Target, sulfurtransferase from a Gammaproteobacteria bacterium: MALQLDKNGYLNDLEDWDEDAARQLAQLESIQLTEEHWELIELVRRYHMEFDHVPAMRPLVKWVKKIAGPGKGNSIYLHKLFPVSPARQLARISGLPKPTKCL

Starting minibinder: SDEEDALIDEIGLQFYLNYPAMQAELGDTAALEETLAAAIRGDHARFRELFDKNRPFFEEFIRRNASAAGILRLYERLLQ

The predicted pose of the binder on its target:
């Protein structure tokens, strides 16, 4: 199914997201999704479900550290998986809106 | 504190991003490797300890390389 994206690469309709959409979004950013990527996708979608907004980088790091420990909850780990802009790339690939604090 | 942890995390990221150039230029990899390993595993207390211990050594590289100059600015904020 063809994705409907805004000019910044975010899904126009968040309800259109599924695992195939995530892979297509990641491919646009030259990212091959691994188990480690899917773990972070699950964590950020859980954050959005619980707090009703998308975390910027610092809240994201703290959330991942709380849930998955300091070895994954740090900027190096997030940068290795999402090299350009981790909070924004993760939000786009996870079918979530742009992080509200880091325009 | 959360603010200090955030600064240490950011310093660690900048250290990681500059690691290949530091490794190539400085020649002594033991201190670099140990410090990088602490940053990679998110052990911020150990990273800070090792960075402090080896700062004169790392500072030579940082001073010469504009891409790394931000590390010292972040570290100065950490010391305040």
């Amino acid at each position: 199914m063809a994705l409907q994206l805004d000019k910044n690469g975010y899904l126009n309709d968040l309800e259109d997201w599924d695992e195939d959409a995530a892979r297509q979004l990641a491919q646009l950013e030259s990212i091959q999704l691994t188990e480690e990527h899917w773990e972070l996708i699950e964590l950020v979608r859980r954050y959005h479900m619980e707090f009703d907004h998308v975390p910027a980088m610092r809240p994201l790091v703290k959330w991942v550290k709380k849930i998955a420990g300091p070895g994954k909850g740090n900027s190096i780990y997030l940068h290795k998986l999402f090299p350009v802009s981790p909070a924004r790339q993760l939000a786009r690939i996870s079918g979530l809106p742009k992080p509200t604090k880091c325009l | 504190s959360d603010e200090e942890d955030a600064l240490i995390d950011e310093i660690g990221l900048q250290f990681y991003l500059n690691y290949p150039a530091m490794q190539a230029e400085l020649g002594d990899t033991a201190a670099l490797e140990e410090t990088l390993a602490a940053a990679i595993r998110g052990d911020h207390a150990r990273f800070r300890e090792l960075f402090d211990k080896n700062r004169p050594f790392f500072e030579e590289f940082i001073r010469r390389n504009a891409s790394a100059a931000g590390i010292l600015r972040l570290y100065e904020r950490l010391l305040q």

All structures and binding outcomes here are computed, and none has been checked by experiment.

## Variant 1: G12A

The G12A variant is predicted to show weaker binding than the starting design, which serves as the template. G12, in the binder's first helix, only grazes the target's I76, and alanine does the same. The added methyl group earns no new contact, and the contacts do not explain the decline.

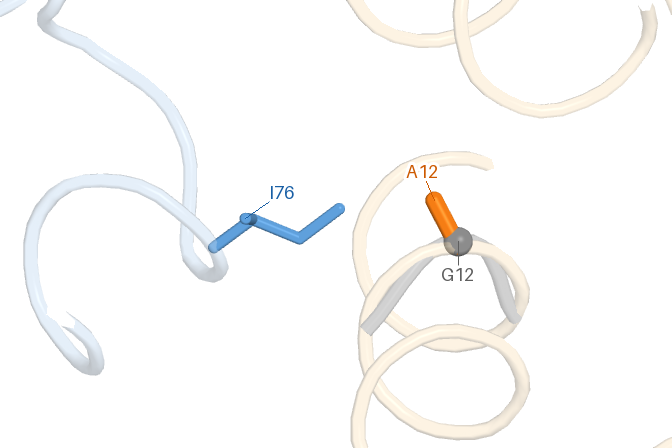
G12A beside the target's I76, with the old side chain gray, the new one orange and target residues blue. Dashes in these pictures mark polar contacts in a single prediction; the description keeps to bonds found in a majority of the models.

## Variant 2: L17P

The L17P variant is expected to bind the target far less avidly than the template. The binder's L17 only brushes the target's H79, yet with proline there is no reliable docked structure. Proline lacks the amide hydrogen that helical hydrogen bonding requires, so it probably distorts the first helix, which supplies most of the interface.

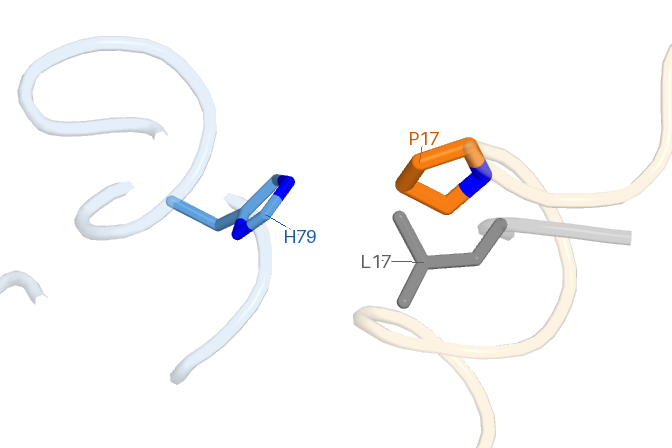
L17P near the target's H79, overlaid on the template's pose.

## Variant 3: Y16F

Taken on its own, Y16F appears to disfavor binding strongly in the predictions. The binder's Y16 rests against the target's I76 and K80, whereas the phenylalanine variant has no dependable placement. Only the hydroxyl is removed. It may suit the polar surroundings of K80, although no specific hydrogen bond is seen.

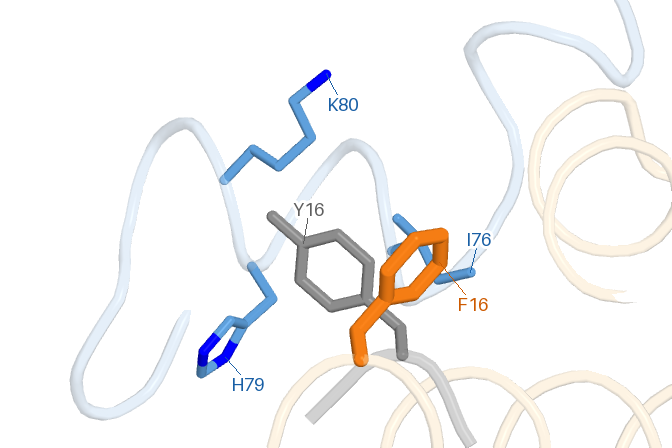
Y16F with the target's I76, H79 and K80, overlaid on the template's pose.

## Variant 4: D2E and Y16F

If D2E and Y16F are made together, the binder is predicted to bind much worse. In the template, D2 forms a salt bridge with the target's K62 and Y16 lies against I76 and K80; the variant's docking is uncertain. Glutamate preserves the charge, but Y16F alone is already so damaging that little can be learned about D2E.

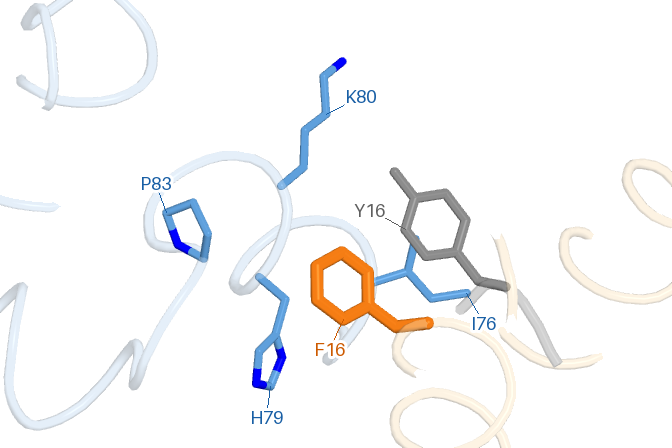
Y16F with the target's I76, H79, K80 and P83.

## Variant 5: A6L

The A6L variant is predicted to show binding on par with the template. The binder's A6 just reaches the target's R58, while leucine lies against R58, V61 and K62. There is evidently room for a larger side chain, but covering this largely charged patch with hydrocarbon seems to earn little. The template keeps alanine.

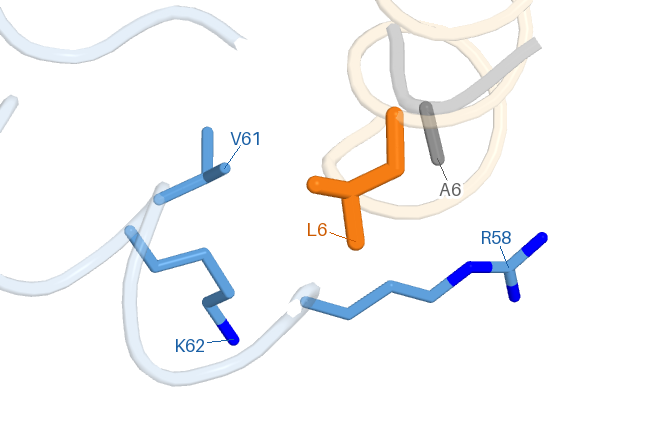
A6L against the target's R58, V61 and K62.

## Variant 6: R41Y

The R41Y variant is expected to bind less avidly than the template. R41, in the binder's second helix, skims the target's loop residues P70, G71 and N74. Tyrosine sits more firmly against P70 and G71, and the binder's I40 gains contact with N74.

However, the binder's D5 loses its salt bridge to the target's K65, and L13 loses its packing against I76. A snugger fit at the loop may shift the binder at the expense of its first helix.

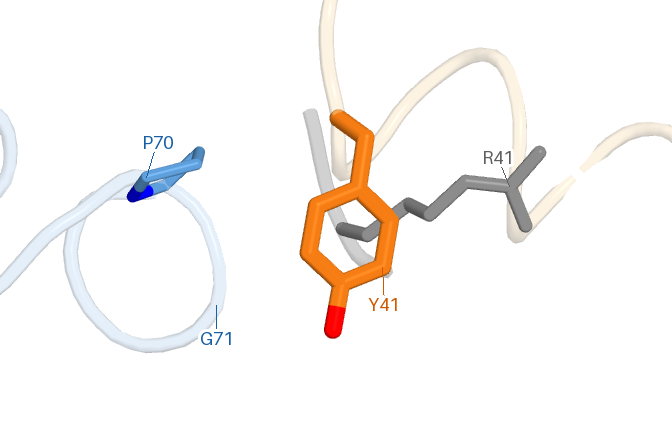
R41Y near the target's P70 and G71, with the old binder overlaid on the new pose.

## Variant 7: D2L

Taken on its own, D2L is predicted to disfavor binding sharply. Leucine cannot reproduce the salt bridge between the binder's D2 and the target's K62, and no trustworthy complex emerges. Although D2 lies in a loop at the start of the chain, its charge appears to help position the binder.

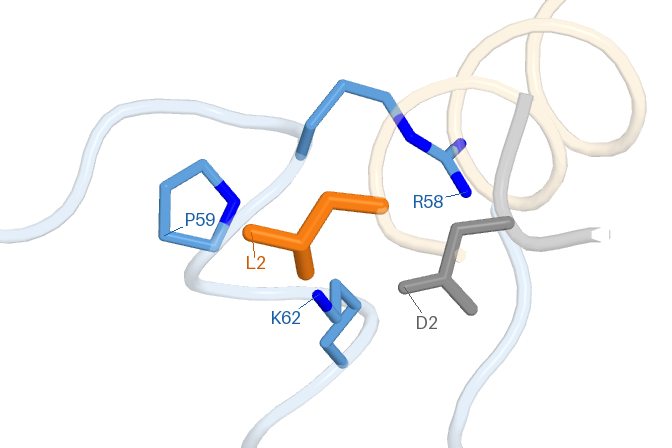
D2L with the target's R58, P59 and K62, overlaid on the template's pose.

## Variant 8: D9Y

If D9Y is made, the binder is expected to bind far worse. The binder's D9 nestles against the target's S75 and hydrogen-bonds to both its backbone and its side chain. With tyrosine, the binding mode is unresolved. A bulky ring probably cannot match the close polar fit of a short carboxylate.

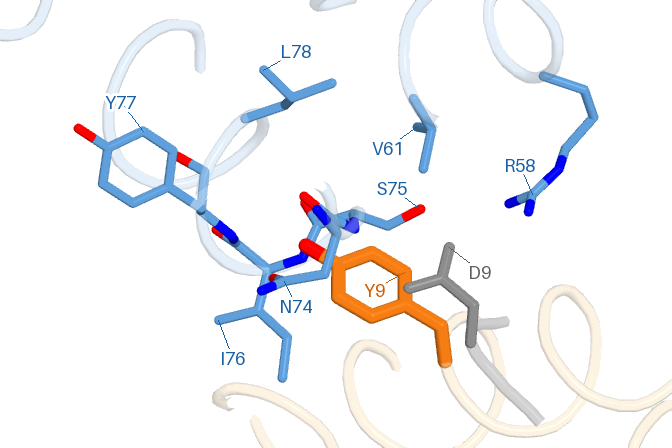
D9Y with the target's R58, V61 and N74 through L78, overlaid on the template's pose.

## Variant 9: A39L

The A39L variant is predicted to show much weaker binding than the template. A39, in the binder's second helix, lightly touches the target's N74 and I76, and the leucine variant cannot be docked with confidence. Light contact need not mean spare room: this helix may pass too close to the target for a larger residue.

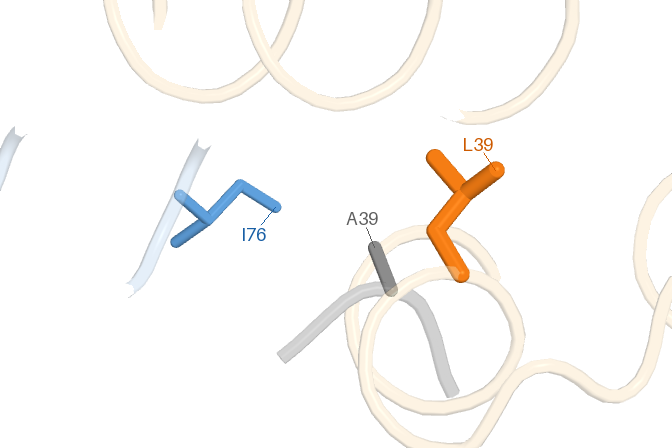
A39L beside the target's I76.

## Variant 10: L13E and G42P

The variant with L13E and G42P is expected to bind far less avidly than the template. The binder's L13 lies across the target's S75, I76 and H79, while G42, in a loop, grazes P70 and N74. No convincing arrangement remains after the swaps. Glutamate brings charge into a nonpolar contact and proline restricts a flexible backbone, so either could be responsible.

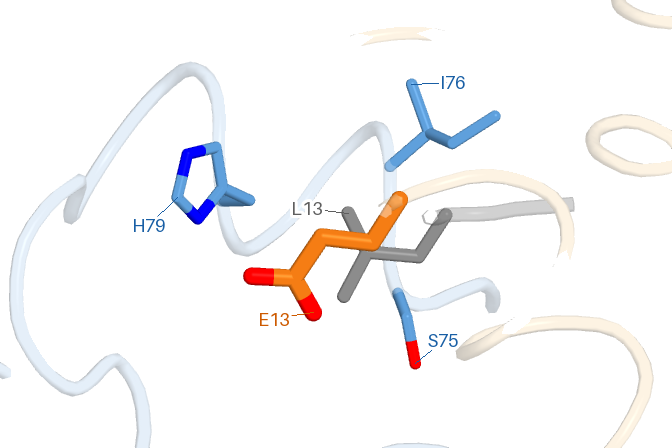
L13E with the target's S75, I76 and H79, overlaid on the template's pose.

## Variant 11: A6E and L13I

Taken together, A6E and L13I appear to disfavor binding heavily in the predictions. The template's A6 brushes the target's R58 and its L13 covers S75, I76 and H79, but the variant has no secure placement. Isoleucine branches closer to the backbone than leucine and may fit this patch poorly. Glutamate also adds charge among the binder's own acidic residues, and the two effects cannot be separated.

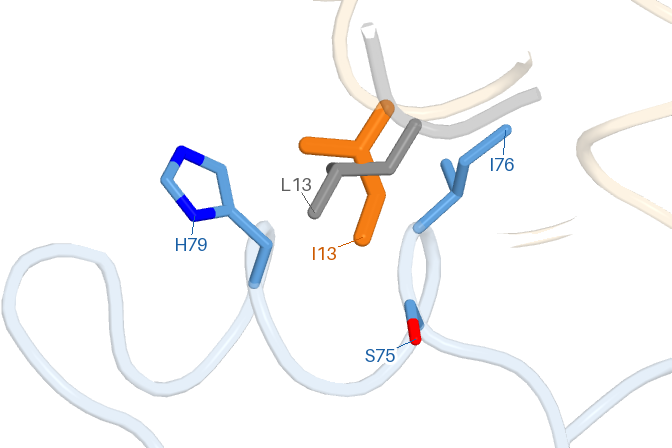
L13I with the target's S75, I76 and H79, overlaid on the template's pose.

## Variant 12: R41I

If R41I is made, the binder is predicted to bind much worse. The light contacts of the binder's R41 with the target's P70, G71 and N74 give way to an ill-defined complex. Like tyrosine, isoleucine removes a long, flexible, positively charged side chain, and any of those properties could matter.

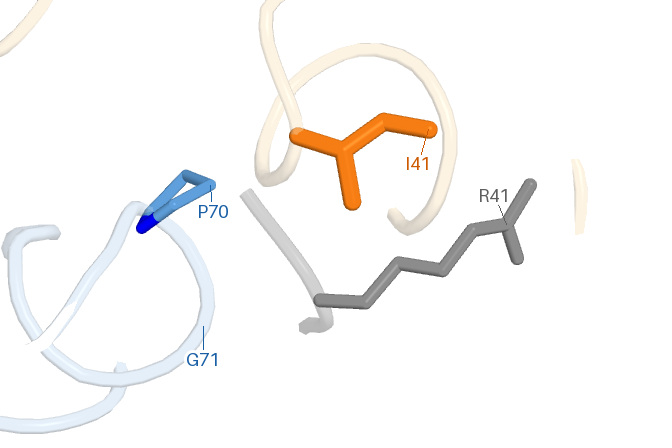
R41I near the target's P70 and G71, overlaid on the template's pose.

## Variant 13: R41Q

The R41Q variant is predicted to show far weaker binding than the template. Glutamine is polar and suits helices, yet its variant finds no reliable position on the target. Polarity alone thus seems insufficient at binder position 41. Arginine's reach or charge may count, though its faint contacts with the target's loop do not explain such a large loss.

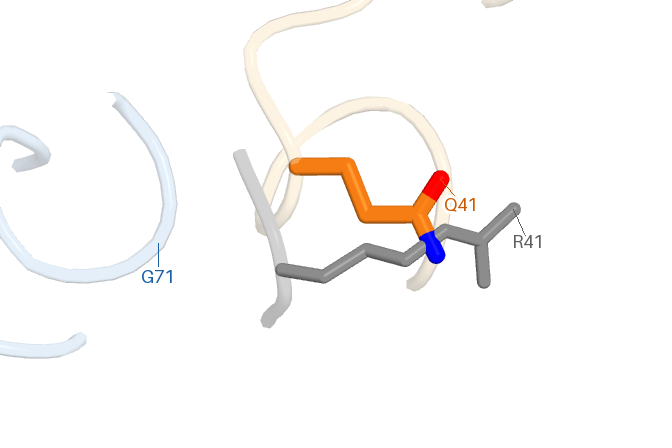
R41Q beside the target's G71.

## Variant 14: D5Y and G42L

The variant with D5Y and G42L is expected to bind much less avidly than the template, and its docking is uncertain. D5Y removes the carboxylate that pairs with the target's K65. G42L adds bulk where the binder's loop just meets the target's P70 and N74. Both are plausible causes, and neither is tested alone.

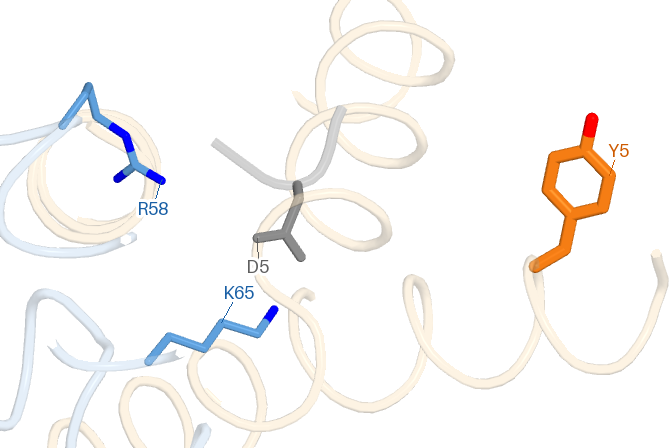
D5Y with the target's R58 and K65, overlaid on the template's pose.

## Variant 15: A39Y

Taken on its own, A39Y is predicted to disfavor binding severely. Where the binder's alanine skims the target's N74 and I76, tyrosine leaves the complex without a credible arrangement. This agrees with A39L and suggests a limit on size, since aliphatic and aromatic replacements fare alike.

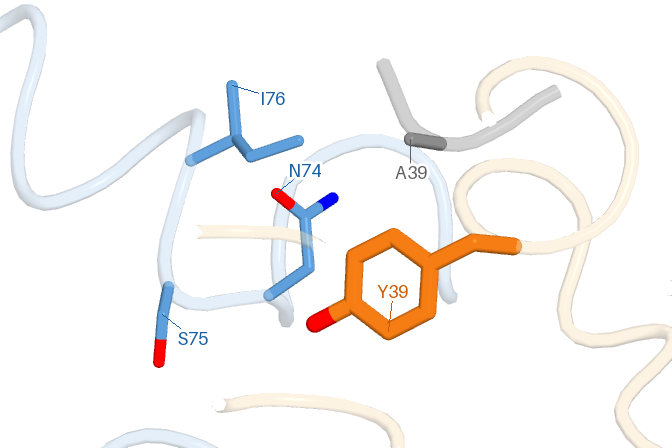
A39Y with the target's N74, S75 and I76.

## Variant 16: R55F

If R55F is made, the binder is predicted to bind better. Position 55 lies in the binder's third helix, and neither arginine nor phenylalanine makes lasting contact with the target. Elsewhere, the binder's D9 now settles against the target's R58.

The effect is presumably indirect. Phenylalanine might adjust how the binder's helices sit together, or losing a positive charge might ease approach to a basic surface. R55F is carried forward into the template.

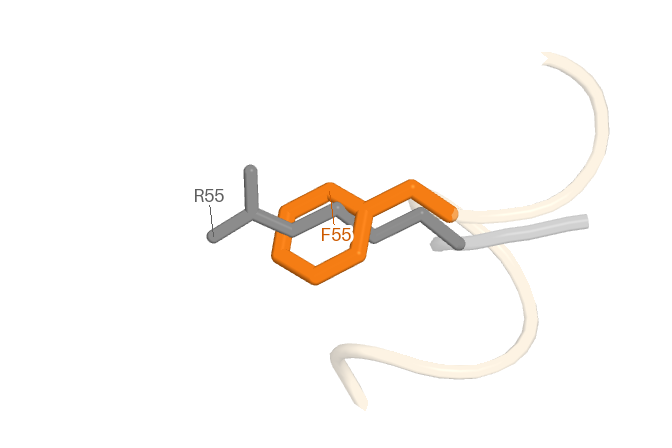
R55F, with no target residue close enough to be drawn.

## Variant 17: A39G and I40E

The variant with A39G and I40E is predicted to show stronger binding than the R55F template. In that template, the binder's I40 only grazes the target's G71, N74, I76 and K80. Glutamate instead lies along K80 and forms a salt bridge with it, while G39 retains alanine's light contact with N74 and I76.

The gain comes although the binder's A6 and D9 lose packing against the target's R58, and L13 against I76. The new charge pair is an attractive explanation, and glycine fits the apparent size limit at 39, but neither swap is isolated. Both join the template.

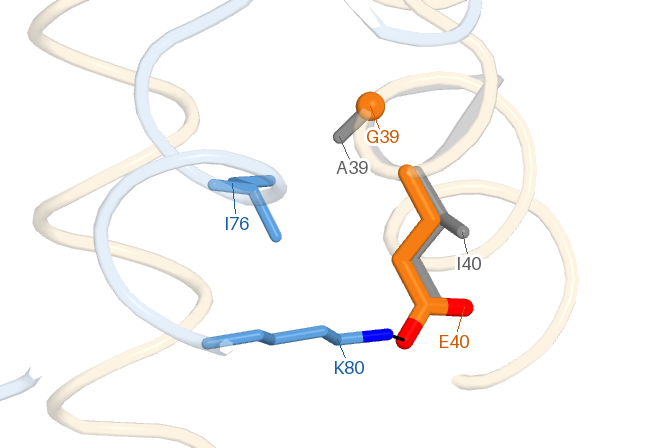
I40E and A39G with the target's I76 and K80.

## Variant 18: D2R and R41L

The variant with D2R and R41L is expected to bind far less avidly than the updated template, and it has no dependable docked structure. D2R replaces the salt-bridge partner of the target's K62 with a like charge, which probably repels it.

The binder's R41 now makes a backbone-to-backbone hydrogen bond with the target's G71. Leucine could in principle keep that bond, but every earlier replacement of R41 is unfavorable, so both swaps may contribute.

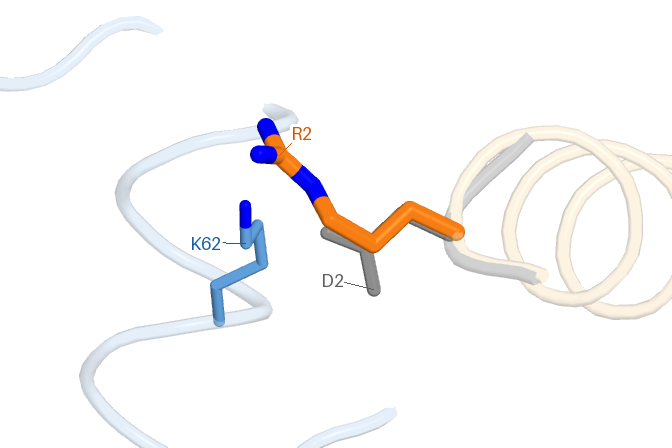
D2R beside the target's K62, overlaid on the template's pose.

## Variant 19: E10Q and L78V

Taken together, E10Q and L78V appear to be binding-neutral in the predictions. The binder's E10 has no persistent target contact, whereas glutamine hydrogen-bonds to the target's S75. Meanwhile, the template's salt bridge from D9 to the target's R58 disappears, so gain and loss may cancel. Position 78, in the binder's fourth helix, makes no steady contact as either leucine or valine. Neither swap is kept.

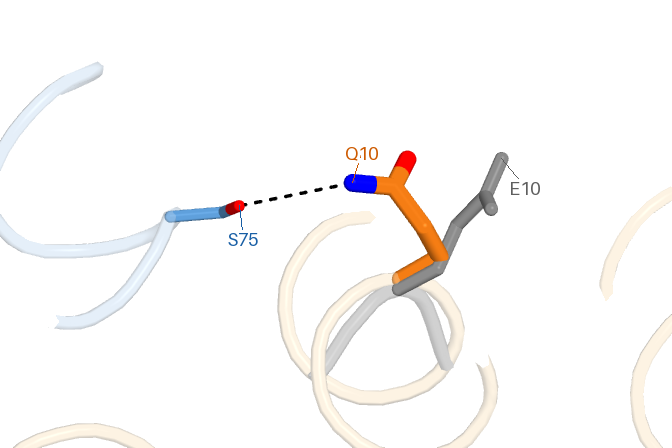
E10Q beside the target's S75.

## The resulting design

The best design is variant 17, which carries A39G, I40E and R55F. Its interface is modelled with confidence, and its predicted binding is far better than that of the starting design.

Final sequence: SDEEDALIDEIGLQFYLNYPAMQAELGDTAALEETLAAGERGDHARFRELFDKNFPFFEEFIRRNASAAGILRLYERLLQ

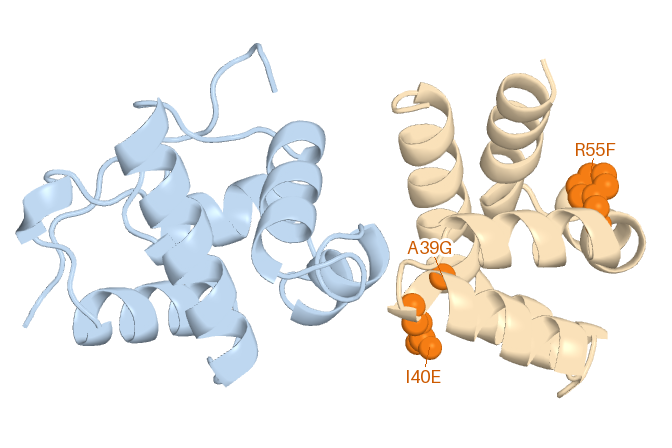
The whole final complex, with the target pale blue, the binder pale orange and side chains that differ from the start as orange spheres.

## What the target favors

The predictions favor acidic side chains facing the target's basic ones: binder D2 with K62, D5 with K65, D9 with R58 and E40 with K80. D9 also hydrogen-bonds to the target's S75. Single swaps support the aspartates at 2 and 9, while the evidence at 5 and 40 comes from paired swaps.

Beside these charges, the favored binder sets L13 against the target's S75 and H79, and Y16, with its hydroxyl intact, against I76 and K80. Arginine is preferred at binder position 41, whose backbone bonds to the target's G71. Away from the interface, phenylalanine is favored over arginine at 55.

The predictions argue against bulk at binder position 39, against proline at 17 and against removing the acidic anchors. Glycine is preferred to alanine at 12 and, less certainly, is best kept at 42. Added contacts at 6, 10 or 41 bring no predicted benefit in the variants tried, so each new contact should be weighed against what the rest of the interface gives up.